The binder covered a patch of archaeal glucosamine 6-phosphate synthetase made of helices and their neighbouring loops, where acidic side chains lay among basic and small residues. The binder was a nanobody, numbered here sequentially along its chain rather than by an antibody convention. All structures and binding effects were computed from models of the complex, not measured.

Target sequence: MKTLAITNTIGSTITRETDDGLFVKAGPEIGVAATKTFVSQVTTLVLFATHLAQTRETISPEVAADILANLQQLPSAVQTVLDKESRLKRLAAEYADSDAFFFIGRGSATPVALESALKLKEISYAHAEGFAAGELKHGPLALVTSETPVIAFLTAFSSQQDTRNSVKEVEARGAPVIGMVTEDNDALFCTHQIEIPALGRLEPLVANVATQLFAYHVADALGRPIDKPRNLAKSVTVE

Starting nanobody: EVQLVESGGGLVQAGGSLRLSCVASGIISSDDRMAWYRQPPGNERDWVATIRNDEPRYADSVKGRFTVSRDNAKNTLYLQMNSLEPEDTATYYCWDRTRHIWGQGTLVTVSS

Modelled complex:
């Protein structure tokens, strides 16, 4: 899933690889070793996608250079988010017994929002759904209450206006908003914010580290068996 | 137009106890989610405890020391704070999550 998000963000036409082998178990595998595996796999896939896009001339040399520069900072950006684990744990404990969780994002953040919701559902058995920003008006908004916290990907690269509008709408319905934000102005729309280091097109991937930690700690707060999610017929650990 | 008024703050020695009250001006029900937050000086508000349907939840930093409870007949939320430490010094706020209403806060100072 994360591979597809990166590919779409770069605007590459390369064939996506949907592979549960890129899926990293939350919890025990979020430590140093799992972080290195995540960074290495993302780095490899981004390098491959960028090379293919350059070969097919679908991105400019300037865009490719920006992606590569941001990729060099990915390990540091991921570590910055990992250092926020105590705050993510407190937020997870606060909201663990909510009725449902919604995840919203725009553009390249949409697949990450979907993946984040799936992860939370798989390991905590909570009701969790991901949506593209702006799709809440077509039905899901009717389900939004003070008991349905909304996780919003407010990363800076793509147009965020649909996401900002969706945040305002859910807040008007009384939902707490947990924002994954890269800019201080976006934090003003959120009940809570998690600062995501600026990393251009890669920001949703870094924010995904935060939402995986959140899901782990929700499951832990609910007393779920974190290493063996029930009702999961296929669970694939990447290594 | 529900309003929340906190009371019971004050100065207390480390190891001591305080009981905070939050009185709602309107009717609250057991399925309304009520919470306590605190804002230490110069810091952001942090979640302390939540209660819904008589099921409390606590931040790790206060588990075993603080107890949240509710008396629906009096429309009052309580926070019993025991074994207070200097880092518990903060303005404590009551929050009605269901209605998005905050109280004005009550200051708790824990001296060492």
């Amino acid at each position: 899933m994360k591979t597809l998000a990166i590919t779409n963000t770069i605007g590459s036409t390369i064939t996506r690889e949907t592979d549960d082998g890129l899926f990293v178990k939350a919890g025990p595998e979020i430590g140093v070793a799992a972080t290195k595996t995540f960074v290495s796999q993302v780095t490899t896939l981004v390098l491959f996608a960028t090379h293919l896009a350059q070969t097919r001339e679908t991105i400019s040399p300037e865009v490719a250079a920006d992606i590569l520069a941001n990729l060099q900072q990915l390990p540091s950006a991921v570590q910055t988010v990992l250092d926020k684990e105590s705050r993510l744990k407190r937020l997870a404990a606060e909201y663990a017994d909510s009725d449902a969780f919604f995840f919203i994002g725009r553009g390249s953040a949409t697949p990450v929002a979907l993946e984040s919701a799936l992860k939370l559902k798989e390991i905590s058995y909570a009701h969790a759904e991901g949506f593209a920003a702006g799709e809440l008006k077509h039905g899901p908004l009717a389900l939004v209450t003070s008991e349905t916290p909304v996780i919003a990907f407010l990363t800076a690269f793509s147009s965020q206006q649909d996401t900002r509008n969706s945040v305002k709408e859910v807040e008007a319905r009384g939902a707490p908003v947990i924002g994954m934000v890269t800019e201080d102005n976006d934090a003003l729309f959120c009940t809570h914010q998690i600062e995501i280091p600026a990393l251009g097109r890669l920001e949703p991937l870094v924010a995904n580290v935060a939402t995986q930690l959140f899901a782990y700690h929700v499951a832990d707060a609910l007393g779920r068996p974190i290493d063996k999610p029930r009702n999961l017929a296929k669970s694939v650990t990447v290594e | 137009e529900v309003q929340l008024v906190e009371s019971g703050g004050g100065l207390v020695q480390a190891g001591g106890s305080l009981r905070l009250s939050c009185v709602a001006s309107g009717i609250i029900s057991s399925d309304d989610r009520m919470a306590w937050y605190r804002q230490p000086p110069g810091n952001e508000r942090d979640w302390v405890a939540t209660i819904r349907n008589d099921e409390p939840r606590y931040a790790d930093s206060v588990k075993g020391r603080f107890t949240v409870s509710r008396d629906n007949a009096k429309n009052t939320l309580y926070l019993q704070m025991n074994s207070l430490e200097p880092e518990d010094t903060a303005t404590y706020y009551c929050w009605d999550r269901t209605r998005h209403i905050w109280g004005q806060g009550t200051l708790v100072t824990v001296s060492s």

In the starting model, the binder's Arg33 in CDR1 formed salt bridges with target Asp97 and Glu147, and Arg52 in CDR2 with target Asp99 and Glu147. Binder Arg57, also in CDR2, lay against target Asp97, while Arg97 and His100 in CDR3 reached the loops bearing target Ser146 and Gly174. From the framework, Tyr37 and Trp47 rested on the target helix around Glu94, and Glu44 and Asp60 paired with target Arg87 and Lys89. Each candidate was built on, and compared with, the best design so far, the working design.

The first candidate carried p.Glu55Arg in CDR2, and predicted affinity fell. Neither side chain made a lasting contact with the target, so the contacts did not explain the cost of this charge reversal.

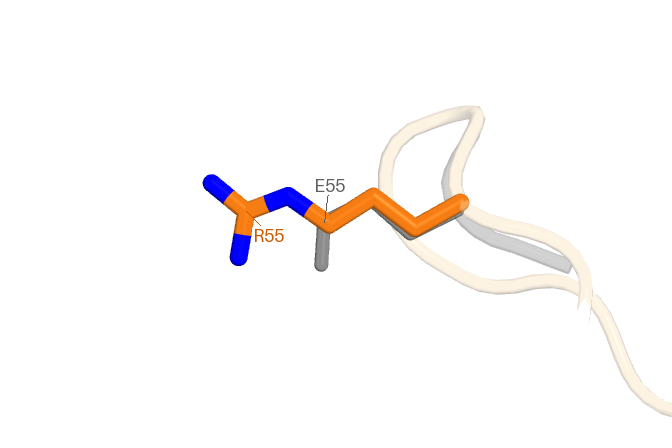
The p.Glu55Arg site, with no target residue near enough to draw; close-ups show the old side chain in gray, the new one in orange and target residues in blue. Each close-up shows one of several predicted models, with close polar atoms joined by dashes; the discussion ignores those that don't recur across predictions.

With p.His100Ser in CDR3, predicted affinity was essentially unchanged. The histidine had leaned on target Gly174 and hydrogen-bonded to its backbone, whereas the shorter serine made no consistent contact. That interaction apparently contributed little, and the starting design was kept.

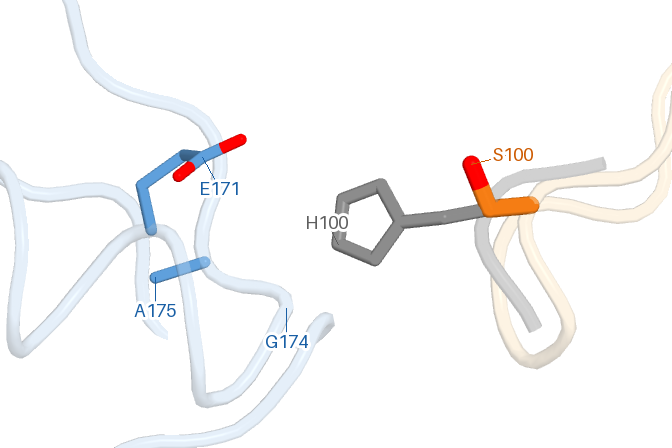
The p.His100Ser change beside target Glu171, Gly174 and Ala175.

Combining p.Arg33Gln and p.Arg97Phe was predicted to destabilize the complex greatly. Both arginines had paired with target Glu147, and binder Arg97 had also hydrogen-bonded to target Ser98 and the Ser146 backbone and lain against Tyr95 and Pro176. The candidate could not be placed reliably on the target. Removing so much positive charge from an acidic patch was a plausible cause, though the two changes could not be separated.

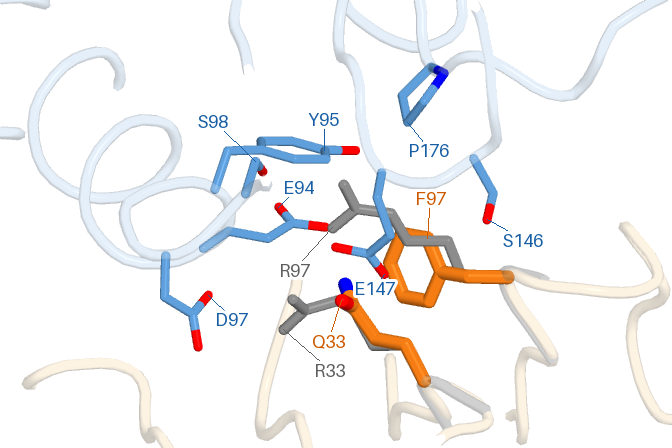
The p.Arg33Gln and p.Arg97Phe changes overlaid on the earlier pose, near target Asp97, Ser98, Ser146 and Glu147.

Predicted affinity fell with p.Arg57Ser and p.His100Tyr. Binder Arg57 had hydrogen-bonded to the backbone of target Ala93 while lying along Asp97, and His100 had touched target Gly174. No dependable binding mode emerged. Serine may have been too short to replace the arginine, or tyrosine too bulky beside the loop.

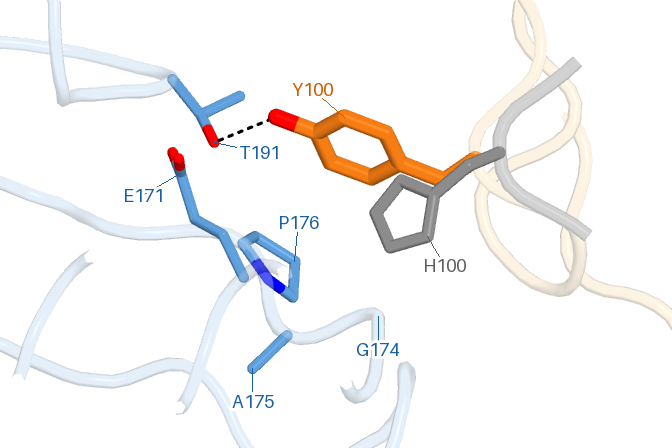
The p.His100Tyr change near target Glu171, Gly174 and Pro176.

The pair p.Arg52Lys and p.Arg97Asn was predicted to stabilize the complex, and this candidate became the working design. Binder Lys52 kept the salt bridge to target Glu147 but not the one to Asp99. Binder Asn97 retained only the hydrogen bond to the target Ser146 backbone. Elsewhere, binder Arg33 gained a salt bridge and a backbone hydrogen bond with target Glu94, Tyr37 met target His192, and Arg57 stopped packing against target Asp97. Thinning the cluster of arginines around target Glu147 may have let the remaining charges settle better, but neither change was tested alone.

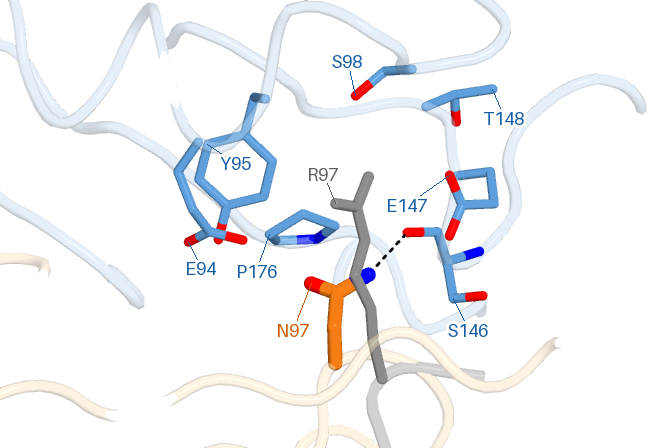
The p.Arg97Asn change among target Tyr95, Ser98, Ser146 and Glu147.

Adding p.Thr50Ile in CDR2 and p.Thr98Gln in CDR3 lowered predicted affinity. In the working design, binder Thr50 had hydrogen-bonded to target Glu94, and isoleucine, lacking a hydroxyl, could only rest against it. Position 98 merely grazed target Ser146 before and after. The binder shifted, regaining the Lys52 bridge to target Asp99 but losing the Arg33 bridge to target Glu94 and bringing its own Asp46 close to that glutamate. A carboxylate deprived of partners and faced with a like charge could account for the decline.

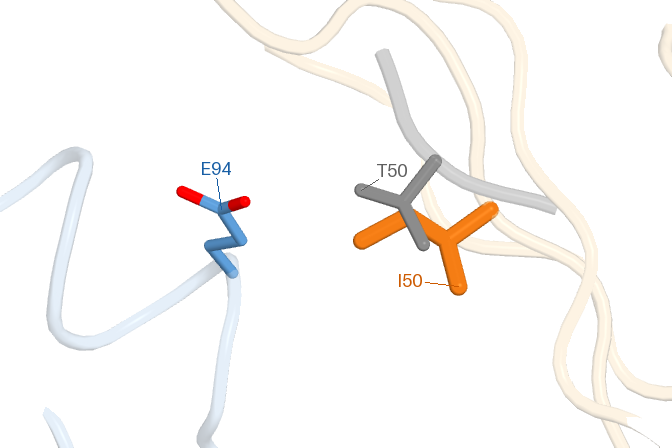
The p.Thr50Ile change beside target Glu94.

For p.Arg57Pro with p.Ala59Ser, both in CDR2, predicted affinity fell steeply. Binder Arg57 had been forming a salt bridge with target Asp97 and hydrogen bonds to the backbone of Ala93 and Glu94, while binder Ala59 sat against target Arg90. The model no longer found a convincing pose. Proline could supply none of those polar interactions and may have distorted the backbone, although the serine could also have contributed.

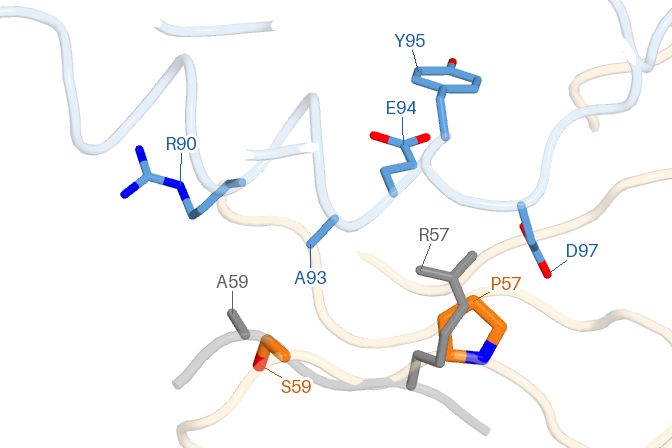
The p.Arg57Pro and p.Ala59Ser changes facing target Arg90, Ala93, Glu94 and Asp97.

Predicted affinity rose with p.Thr98Ser and p.His100Arg, and both were carried forward. Binder Ser98 only brushed target Ser146, as threonine had. Binder Arg100 lay against target Gly174, without the histidine's backbone hydrogen bond or its contact with target Glu171. The pose moved, so that binder Lys52 reached target Asp99 and the Asp97 backbone, while Arg33 left target Glu94 and packed against Glu147. The benefit may have come from this reseating on the acidic loops rather than from either new side chain directly.

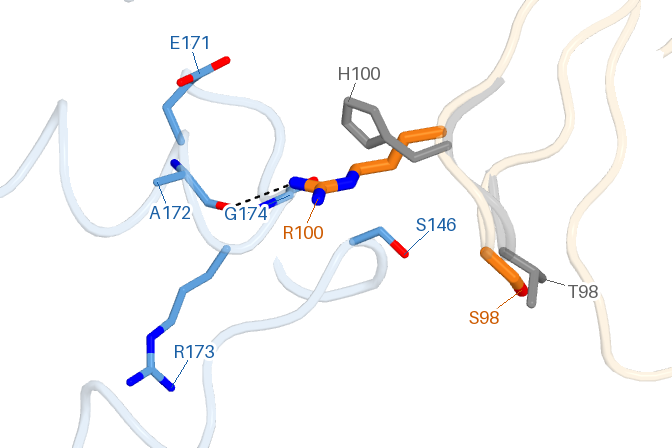
The p.Thr98Ser and p.His100Arg changes near target Ser146, Glu171 and Gly174, with the old binder overlaid on the new pose.

A candidate bearing p.Arg33Ser and p.Ser98Phe was predicted to destabilize the complex severely, and its placement became uncertain. Serine could not reproduce the bridges from binder Arg33 to target Asp97 and Glu147, which seemed the likelier problem. The phenylalanine also put a large ring where there had been only a glancing contact with target Ser146.

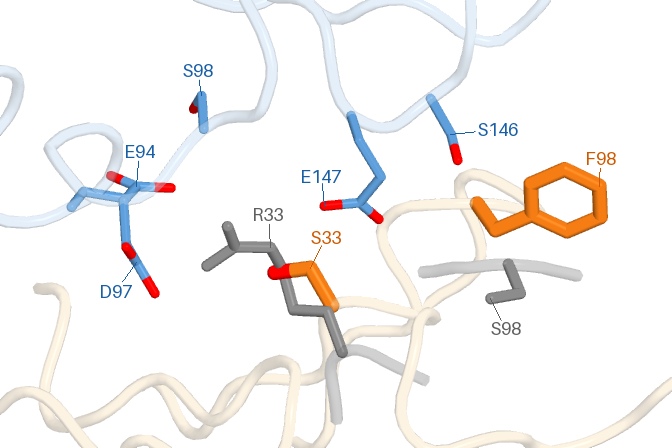
The p.Arg33Ser and p.Ser98Phe changes near target Asp97, Ser146 and Glu147.

Introducing p.Arg33Tyr and p.Arg57Tyr together sent predicted affinity sharply down. Both arginines had formed salt bridges with target Asp97, and no credible pose remained without them. Tyrosine can donate a hydrogen bond, but its neutral ring was presumably a poor substitute beside a carboxylate.

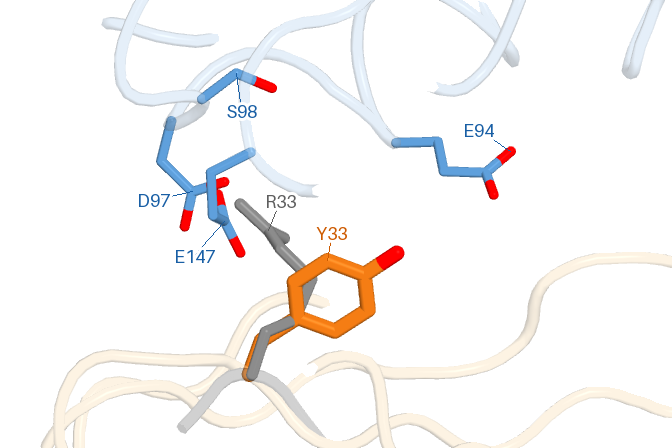
The p.Arg33Tyr change overlaid on the earlier pose, near target Glu94, Asp97 and Glu147.

The changes p.Arg57Gln and p.Arg100Lys produced a large fall in predicted affinity and left the binding mode unresolved. Glutamine kept hydrogen-bonding capacity but lacked the charge that had paired with target Asp97. Lysine preserved the charge at binder position 100, where arginine had lain against target Gly174. This pointed toward position 57, without isolating it.

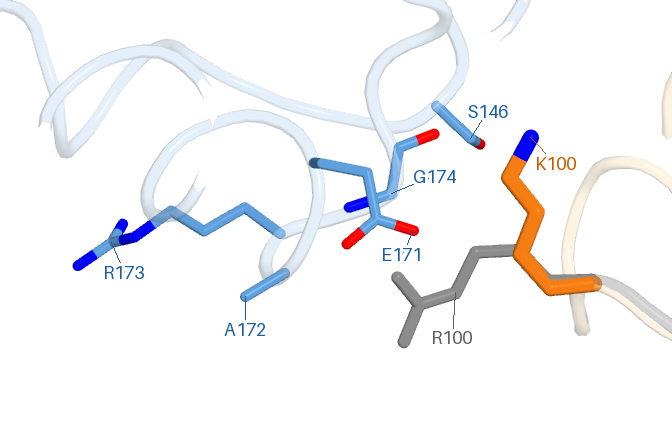
The p.Arg100Lys change overlaid on the earlier pose, near target Ser146, Glu171 and Gly174.

On its own, p.Arg57Lys was predicted to destabilize the complex markedly. The arginine had engaged both target Asp97 and the Ala93 backbone, and with lysine the binder found no reliable position. Charge alone therefore appeared insufficient. The longer reach and flat, multiply donating guanidinium group of arginine were probably needed.

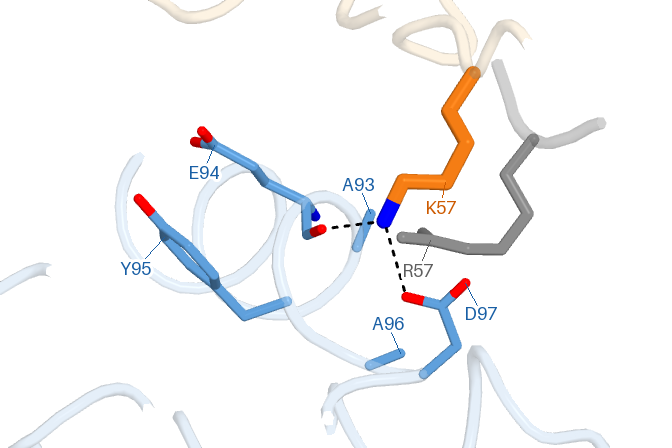
The p.Arg57Lys change beside target Ala93, Glu94 and Asp97.

Tested singly, p.Arg33Tyr lowered predicted affinity drastically. The residue linking target Asp97 and Glu147 was gone, and the pose was again undefined. This change was thus sufficient by itself, suggesting that the gap between those carboxylates needed a cation.

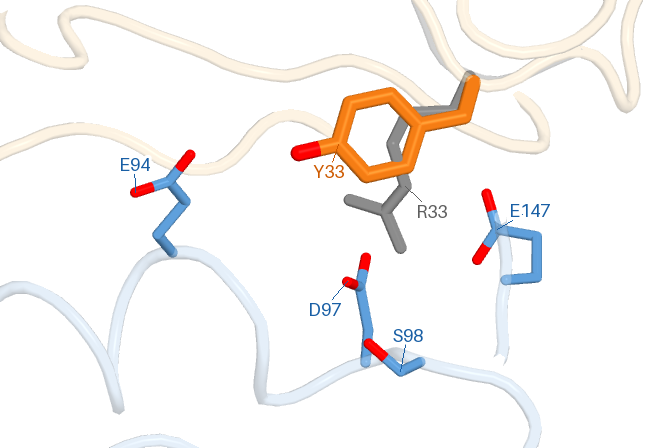
The p.Arg33Tyr change alone, overlaid on the earlier pose near target Asp97, Ser98 and Glu147.

Predicted affinity also dropped heavily with p.Arg57Phe and p.Asn97Gln, which yielded no trustworthy pose. Binder Asn97 had by now been hydrogen-bonding to target Ser146 and Glu147, and glutamine's extra methylene may have misplaced the amide. However, losing the bridge from binder Arg57 to target Asp97 could have explained the result alone.

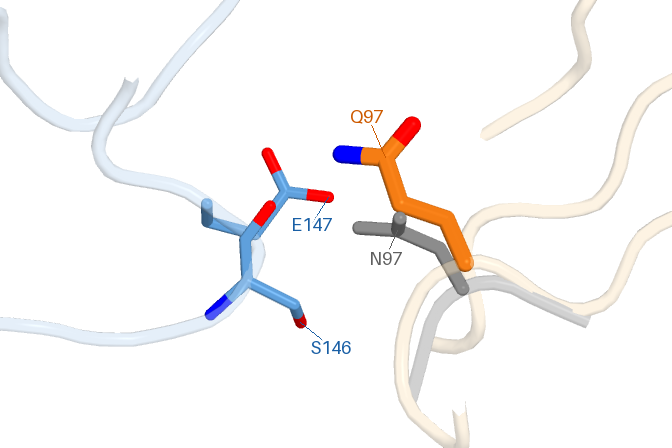
The p.Asn97Gln change overlaid on the earlier pose, beside target Ser146 and Glu147.

The change p.Thr50His was predicted to stabilize the complex and was retained. In the working design's shifted pose, binder Thr50 no longer had a consistent partner. Histidine hydrogen-bonded to target Asp97, and binder Arg33 recovered its hydrogen bond to the target Glu94 backbone. The longer polar side chain seemed to span a gap that threonine could not.

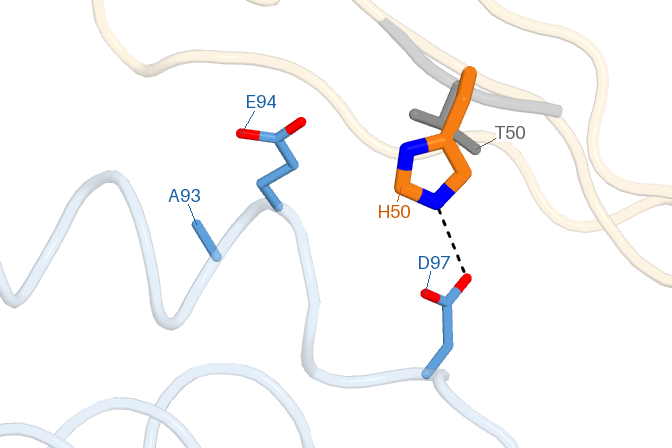
The p.Thr50His change near target Ala93, Glu94 and Asp97.

That candidate was the best overall, with a confidently modelled interface and a predicted affinity far above the start. It carried p.Thr50His, p.Arg52Lys, p.Arg97Asn, p.Thr98Ser and p.His100Arg.

Final nanobody: EVQLVESGGGLVQAGGSLRLSCVASGIISSDDRMAWYRQPPGNERDWVAHIKNDEPRYADSVKGRFTVSRDNAKNTLYLQMNSLEPEDTATYYCWDNSRRIWGQGTLVTVSS

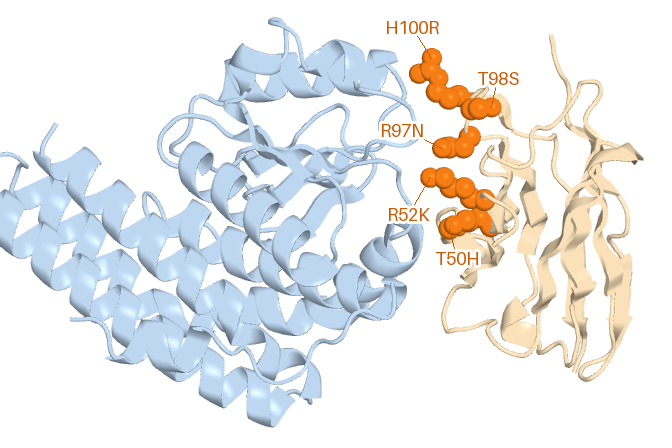
The final complex, with the target in pale blue, the binder in pale orange and side chains that differ from the start as orange spheres.

Overall, the predictions favored cations and hydrogen-bond donors arranged around target Asp97, Asp99 and Glu147. Binder Arg33 and Arg57 appeared to carry the interface, since every candidate replacing either lost its pose, even with lysine at 57. Histidine was favored at binder position 50, as a donor to target Asp97. Lysine at 52 with asparagine at 97 was favored as a pair, serving the acidic loops and target Ser146, as was serine at 98 with arginine at 100, beside target Ser146 and Gly174. Framework Tyr37, Trp47 and Asp60 still met the target helix at the end, though they were never varied. The predictions argued against neutral or aromatic replacements for the two key arginines, against arginine at binder position 55 and, more tentatively, against a hydrophobic residue at 50 or a larger one at 98.